Side chains at the interface of a ribonuclease H minibinder

The target was ribonuclease H from Plenodomus, possibly a single domain of it: MVFQVDGARRSNGYDNADGAAACVLLRRNRQPYLLWGRRLPNYPKPTNQRAELTAIVLALRNALLRDEELGIQTTLDITIESDSKYAIGYMTTWIHKWVQNGWINASGREVANQDLLEEAVDLEQRILDQNGEVEYKWIPRSQNVEADRYCNEVFETTSRSIL

The starting design was a minibinder of 75 residues: MIKGFWYIIIVFPDEEEAKEFLKAAREVYEEEFKDDPTFRLIQLRKAGKNRVRLIGGRDEDANKLMRRARERLRR

Modelled complex:
């Protein structure tokens, strides 16, 4: 399964910020098949980093839910593509050190966004426990168009009608 | 503004399949979830010719309804 993810923060003209995250499951021909999104809660305060990490968590969660839906105990091979060097660097390099050292950064303080990083590690471990694997790949923004478009759509989503 | 809600877009090959899914999802909602006070459906509608938007109060709500609707269509 290949997911493209994006997260964004918007200023709302006040001291507040809005956050959104999206992930796009691609078909083999790289066309969108399923798109998930959510807005970030107001607390902790949305940041670009939190939005990008939320998008990764969203992809990992939906990968596990889709595997359960299909009822197949095959190898769950996940690729998560992101244009965030921060998110890719954290998931591929730093997170392994923090799990071992109890979530303490190089300055001796608690790692920022530990809550999201712990959730991502837990989800990744669940994939590994099913003999799956997760690959994180950086892509340029010009190749992340569908995830960016849907992330913007999540900001603009309003309740239109009730069934 | 809607915050904290979980939304799904499902992309179908054509408009007929999108309409069939929408009908099935509405039937499943009425039969299985309408009377469940813990299940919250915010939106279920067409989002273009071959797309359906599904918004739930939780990610499990939206995904659960999508799964059950797809099962109904598969027989």
């Amino acid at each position: 399964m290949v997911f493209q993810v994006d997260g964004a923060r918007r200023s709302n003209g006040y001291d507040n910020a809005d956050g959104a995250a999206a992930c796009v499951l691609l078909r083999r021909n790289r066309q969108p098949y399923l798109l998930w999104g959510r807005r970030l809660p107001n607390y902790p305060k949305p940041t670009n980093q939190r939005a990008e990490l939320t998008a990764i968590v969203l992809a990992l969660r939906n990968a596990l839910l889709r595997d359960e839906e299909l009822g197949i105990q095959t190898t769950l091979d996940i690729t998560i593509e992101s244009d965030s060097k921060y998110a890719i660097g954290y998931m591929t390099t730093w997170i392994h050190k923090w799990v071992q050292n109890g979530w303490i950064n190089a300055s001796g303080r608690e790692v920022a966004n530990q809550d999201l990083l712990e959730e991502a590690v837990d989800l990744e471990q669940r994939i590994l426990d099913q003999n799956g694997e997760v690959e994180y790949k950086w892509i340029p923004r010009s190749q992340n168009v569908e995830a960016d478009r849907y992330c913007n759509e999540v900001f603009e989503t309003t309740s239109r009608s009730i069934l | 503004m809607i915050k904290g809600f979980w939304y799904i877009i499902i992309v179908f090959p054509d408009e007929e399949e999108a309409k069939e899914f929408l009908k099935a999802a509405r039937e499943v909602y009425e039969e299985e979830f309408k009377d469940d006070p813990t299940f919250r459906l915010i939106q279920l509608r067409k989002a273009g010719k071959n797309r359906v938007r599904l918004i739930g109060g939780r990610d499990e709500d939206a995904n659960k309804l999508m799964r059950r609707a797809r099962e109904r269509l598969r027989r």

The binder's first strand lay along a target strand, with Y7, I9 and V11 making backbone hydrogen bonds to the target's G37, L35 and Y33. From the binder's amino-terminal loop, K3 formed a salt bridge with the target's D18. Elsewhere, binder D59 paired with target R61, and the binder's second helix rested against the target's L34, W36, N62 and E69.

All structures and binding outcomes here were computed, and none were measured. Each step made one substitution in the template, meaning the best design so far.

The first step was I10L, in the binder's first strand, where isoleucine packed on the target's L34. Relative to the template, it was predicted to bind about the same, and I10 stayed. Leucine kept the contact, suggesting that either branching pattern suited this spot.

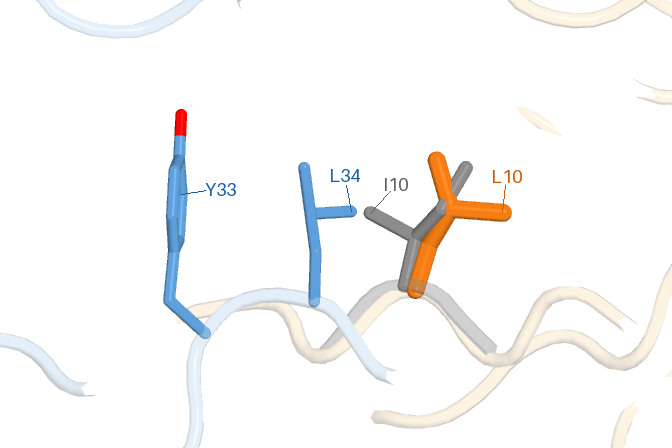
I10L beside the target's Y33 and L34, with the old side chain gray, the new one orange and target residues blue. Only one of the repeated predictions is pictured each time, with dashes for its possible hydrogen bonds; the description keeps to bonds found in a majority of the models.

Next came N63Y, in the second helix, where asparagine hydrogen-bonded to the target's W36 and N62. The model suggested a less potent binder, so N63 remained. Tyrosine packed on target W36 and L65 and still bonded to N62, but lost the hydrogen bond to W36. The extra packing apparently did not replace a compact polar fit.

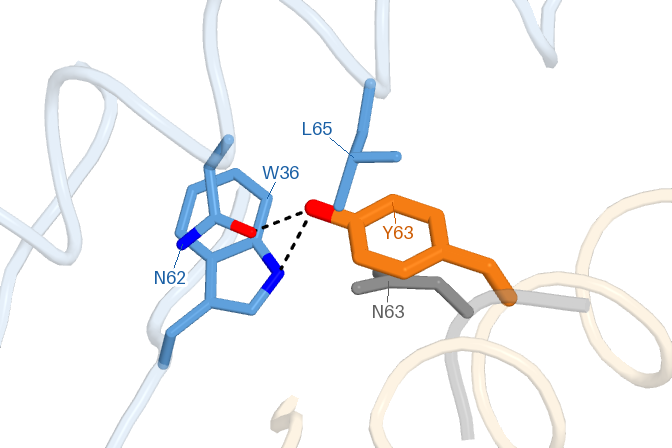
N63Y with the target's W36, N62 and L65.

R53Y changed a third-strand arginine that only grazed the target's E153. The takeaway was that predicted binding deteriorated, and arginine was retained. Tyrosine also made little contact, while binder R51 gained a salt bridge to E153 and packing on target Y150. Removing a positive charge near the glutamate may have cost more than these additions returned.

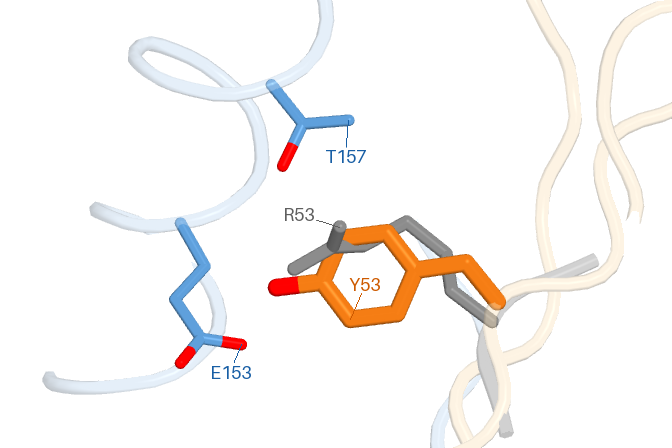
R53Y with the target's E153 and T157.

I42F altered the second strand, where isoleucine hardly reached the target's I162. The computed call was better, and this design became the template. Phenylalanine packed on I162, its longer, flat side chain probably closing a hydrophobic gap. Elsewhere, binder D59 gained packing on target R61, while binder N63 lost its bond to N62.

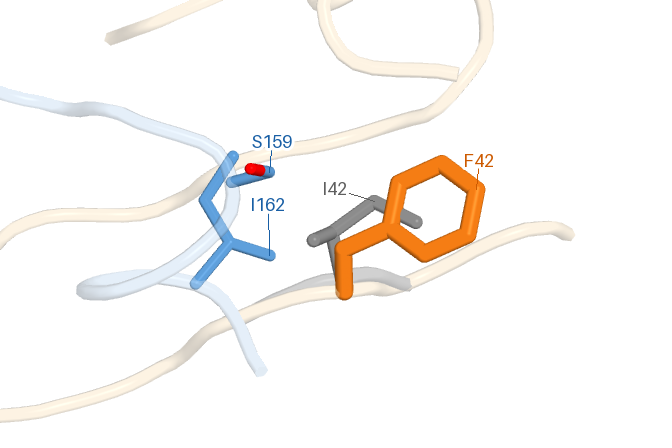
I42F with the target's S159 and I162.

G4N added a side chain in the amino-terminal loop, where glycine brushed the target's R38 and R39. The prediction was indistinguishable from the template, which kept G4. Asparagine only skimmed target R38 and P41, so it seemed to have found no useful partner.

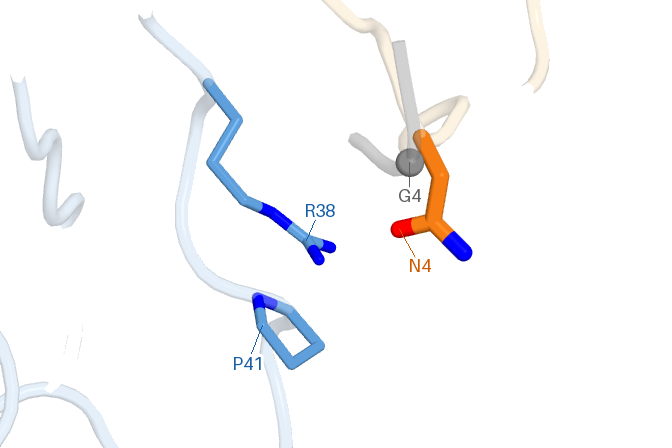
G4N with the target's R38 and P41.

F42W enlarged the binder ring that packed on the target's I162. Relative to the template, it was expected to bind worse, and F42 stayed. Tryptophan still packed on I162, but contacts shifted nearby: binder Y7 lost its packing on target R38 and gained a hydrogen bond to T157. Perhaps phenylalanine already filled the space that isoleucine had left, and a double ring was too much.

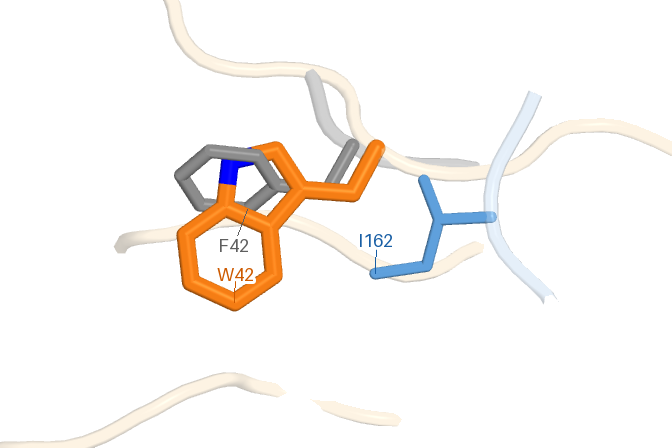
F42W with the target's I162.

I8L changed a first-strand isoleucine that packed on the target's W36. The model rated this binder far more potent, and it became the template. Leucine packed on the same tryptophan. Around it, binder F5 gained packing on target S159, binder M66 settled on L34, and binder N63 recovered its bond to N62. Leucine branches farther from the backbone and may have let the surfaces seat better, although the contacts did not fully explain so large a gain.

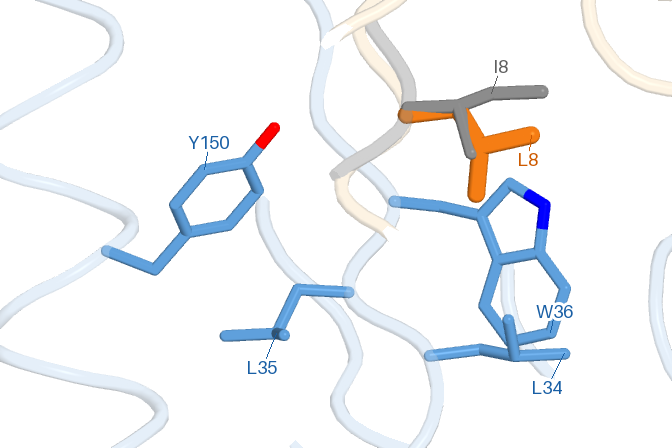
I8L with the target's L34, L35, W36 and Y150.

E71M replaced a second-helix glutamate that had no lasting contact with the target. Predicted binding held steady, and E71 was kept. Methionine made no lasting contact either, which probably explained why exchanging a charge for a nonpolar group mattered so little.

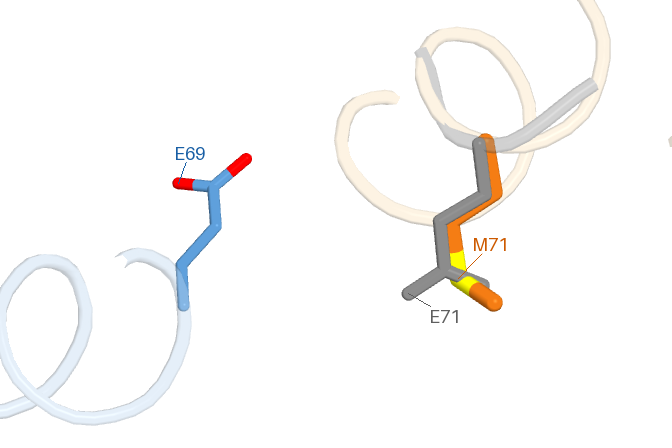
E71M with the target's E69.

D59T changed a loop aspartate that packed on the target's R61 and formed a salt bridge with it. Here the computed call was far worse, so D59 remained. Threonine packed on target W36 but made neither contact with R61. A neutral hydroxyl cannot supply a carboxylate's charge, and the missing ion pair was the likely cause.

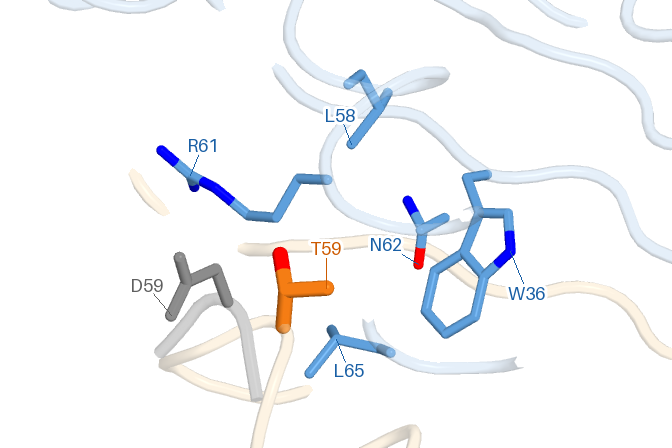
D59T with the target's W36, L58, R61, N62 and L65.

R53D reversed the charge of the binder arginine at the fringe of the target's E153. Modelled binding was far looser than the template's, and R53 was left in place. Aspartate made no stable contact, although binder Y7 and R51 both engaged E153. Neutral tyrosine had fared worse here and an acid far worse, consistent with a preference for positive charge near this glutamate.

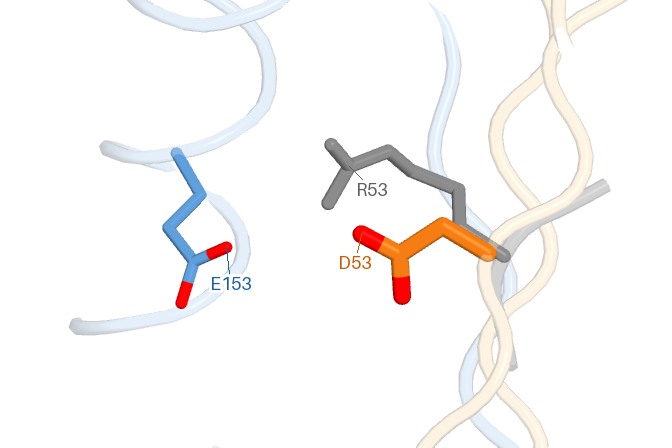
R53D with the target's E153.

Y7F removed the hydroxyl from a first-strand tyrosine that bonded to the backbone of the target's G37 and packed on G37, R38, V154, T157 and I162. It was predicted to bind better than the template and replaced it. Phenylalanine kept all these contacts except V154. Binder I2 gained packing on target R39 and T158, and binder K3 gained a backbone hydrogen bond to R38. The site apparently wanted the ring, whereas the hydroxyl may have been costly to bury without a steady partner.

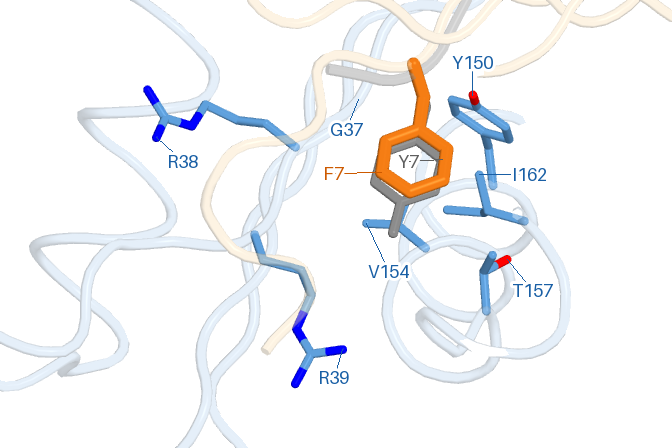
Y7F with the target's G37, R38, R39, Y150, V154, T157 and I162.

Q43T shortened a second-strand glutamine that lightly touched the target's S161 and I162. The resulting binder was modelled as less potent, and Q43 stayed. Threonine hydrogen-bonded to the backbone of I162, but binder K3, F5 and F7 lost contacts with target R38, S159 and I162, respectively. The new bond may have held the target's tail in a less favorable position.

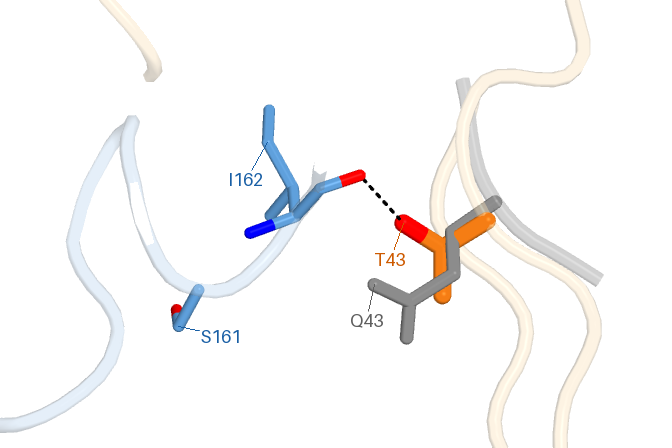
Q43T with the target's S161 and I162.

I10Y put an aromatic ring where the binder's isoleucine packed on the target's L34. Predicted binding deteriorated, so I10 was retained. Tyrosine packed on both Y33 and L34 of the target, yet the same K3, F5 and F7 contacts disappeared as with Q43T. Since leucine had been tolerated, the larger ring may have disturbed the strand's seating.

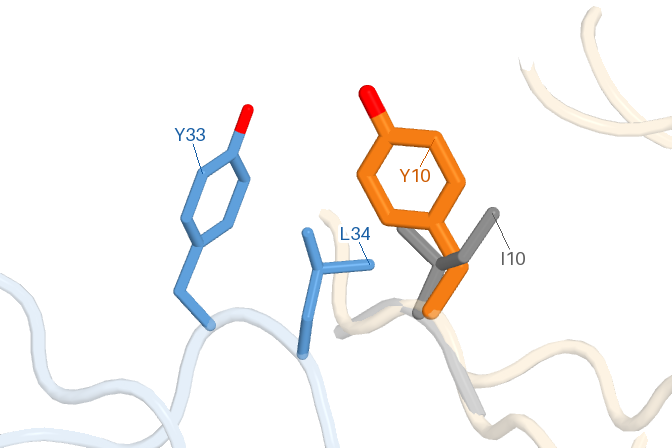
I10Y with the target's Y33 and L34.

M1Y changed the binder's first residue, which made only glancing contact with the target's S159. The computed call was far worse, and methionine remained. Tyrosine found no steady partner. Binder K3 lost its salt bridge to target D18 and its hydrogen bond to target N42, and binder F7 left I162. A residue with little contact of its own had apparently upset the loop that positioned K3.

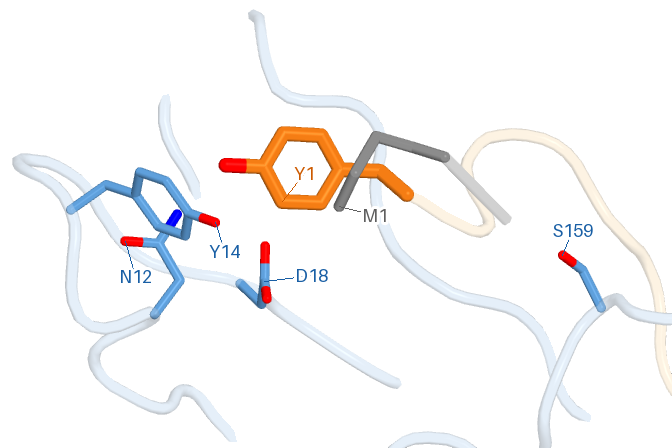
M1Y with the target's N12, Y14, D18 and S159.

I9Q introduced a polar side chain in the first strand, where isoleucine paired with the backbone of the target's L35 and packed on L35 and Y150. Its predicted binding was about level with the template's, and I9 stayed. Glutamine preserved these contacts and hydrogen-bonded to target E153, while binder L8 lost packing on L34. The polar gain and the hydrophobic loss may have cancelled.

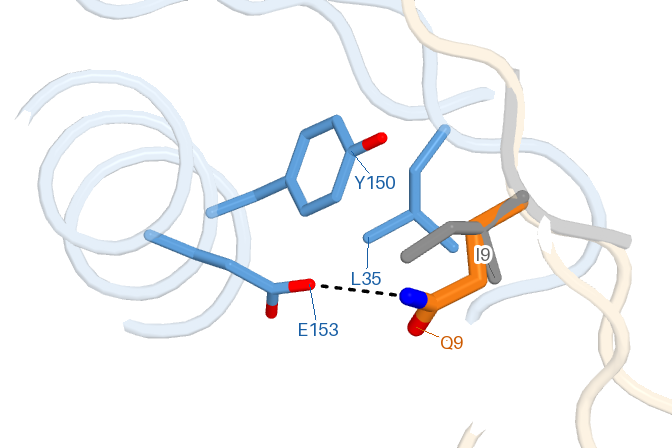
I9Q with the target's L35, Y150 and E153.

F7K put a charge in place of the binder ring that packed on the target's G37, R38, T157 and I162. Relative to the template, it was predicted to bind worse, and F7 was kept. Lysine preserved the backbone pairing with G37 and contacted target Y150 and T157, but gave up the ring's packing. A salt bridge that binder R53 made with E153 in the template also vanished. As the comparison with tyrosine had suggested, this site seemed to prefer a nonpolar ring.

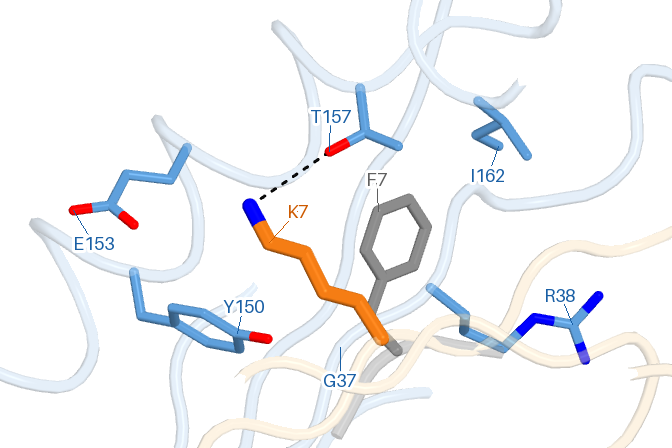
F7K with the target's G37, R38, Y150, E153, T157 and I162.

The best design overall carried I42F, I8L and Y7F, and was predicted to bind far better than the start, with a confidently modelled interface: MIKGFWFLIIVFPDEEEAKEFLKAAREVYEEEFKDDPTFRLFQLRKAGKNRVRLIGGRDEDANKLMRRARERLRR

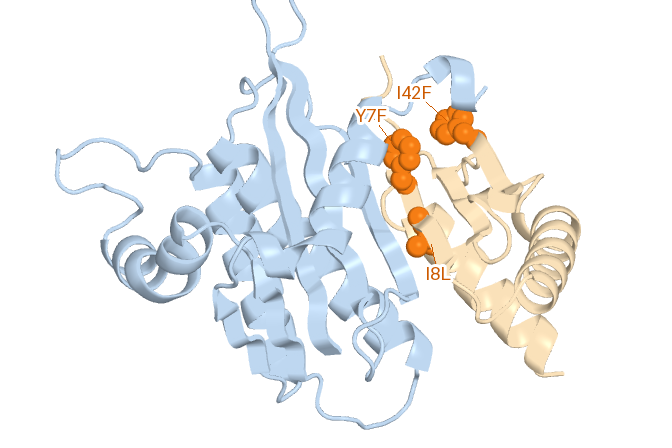
The whole final complex, with the target pale blue, the binder pale orange and the side chains that differ from the start as orange spheres.

For this target, the predictions favored a paired strand with well-fitted hydrophobic side chains. Binder positions 7, 9 and 11 supplied the backbone bonds. Position 7 did best with phenylalanine, position 8 with leucine against target W36, and position 10 with isoleucine or leucine against L34, while position 9 also accepted glutamine. Phenylalanine suited position 42, beside the target's tail, where it packed on L163 in the final model.

Around that core, the predictions favored aspartate at binder position 59 for target R61, arginine at 53 for E153, asparagine at 63 for W36 and N62, and an undisturbed loop presenting K3 to D18. They argued against tyrosine at 1, 10, 53 or 63, tryptophan at 42, threonine at 43, lysine at 7 and, especially, losing the acid at 59 or adding one at 53. A new contact was often not worth the ones it displaced.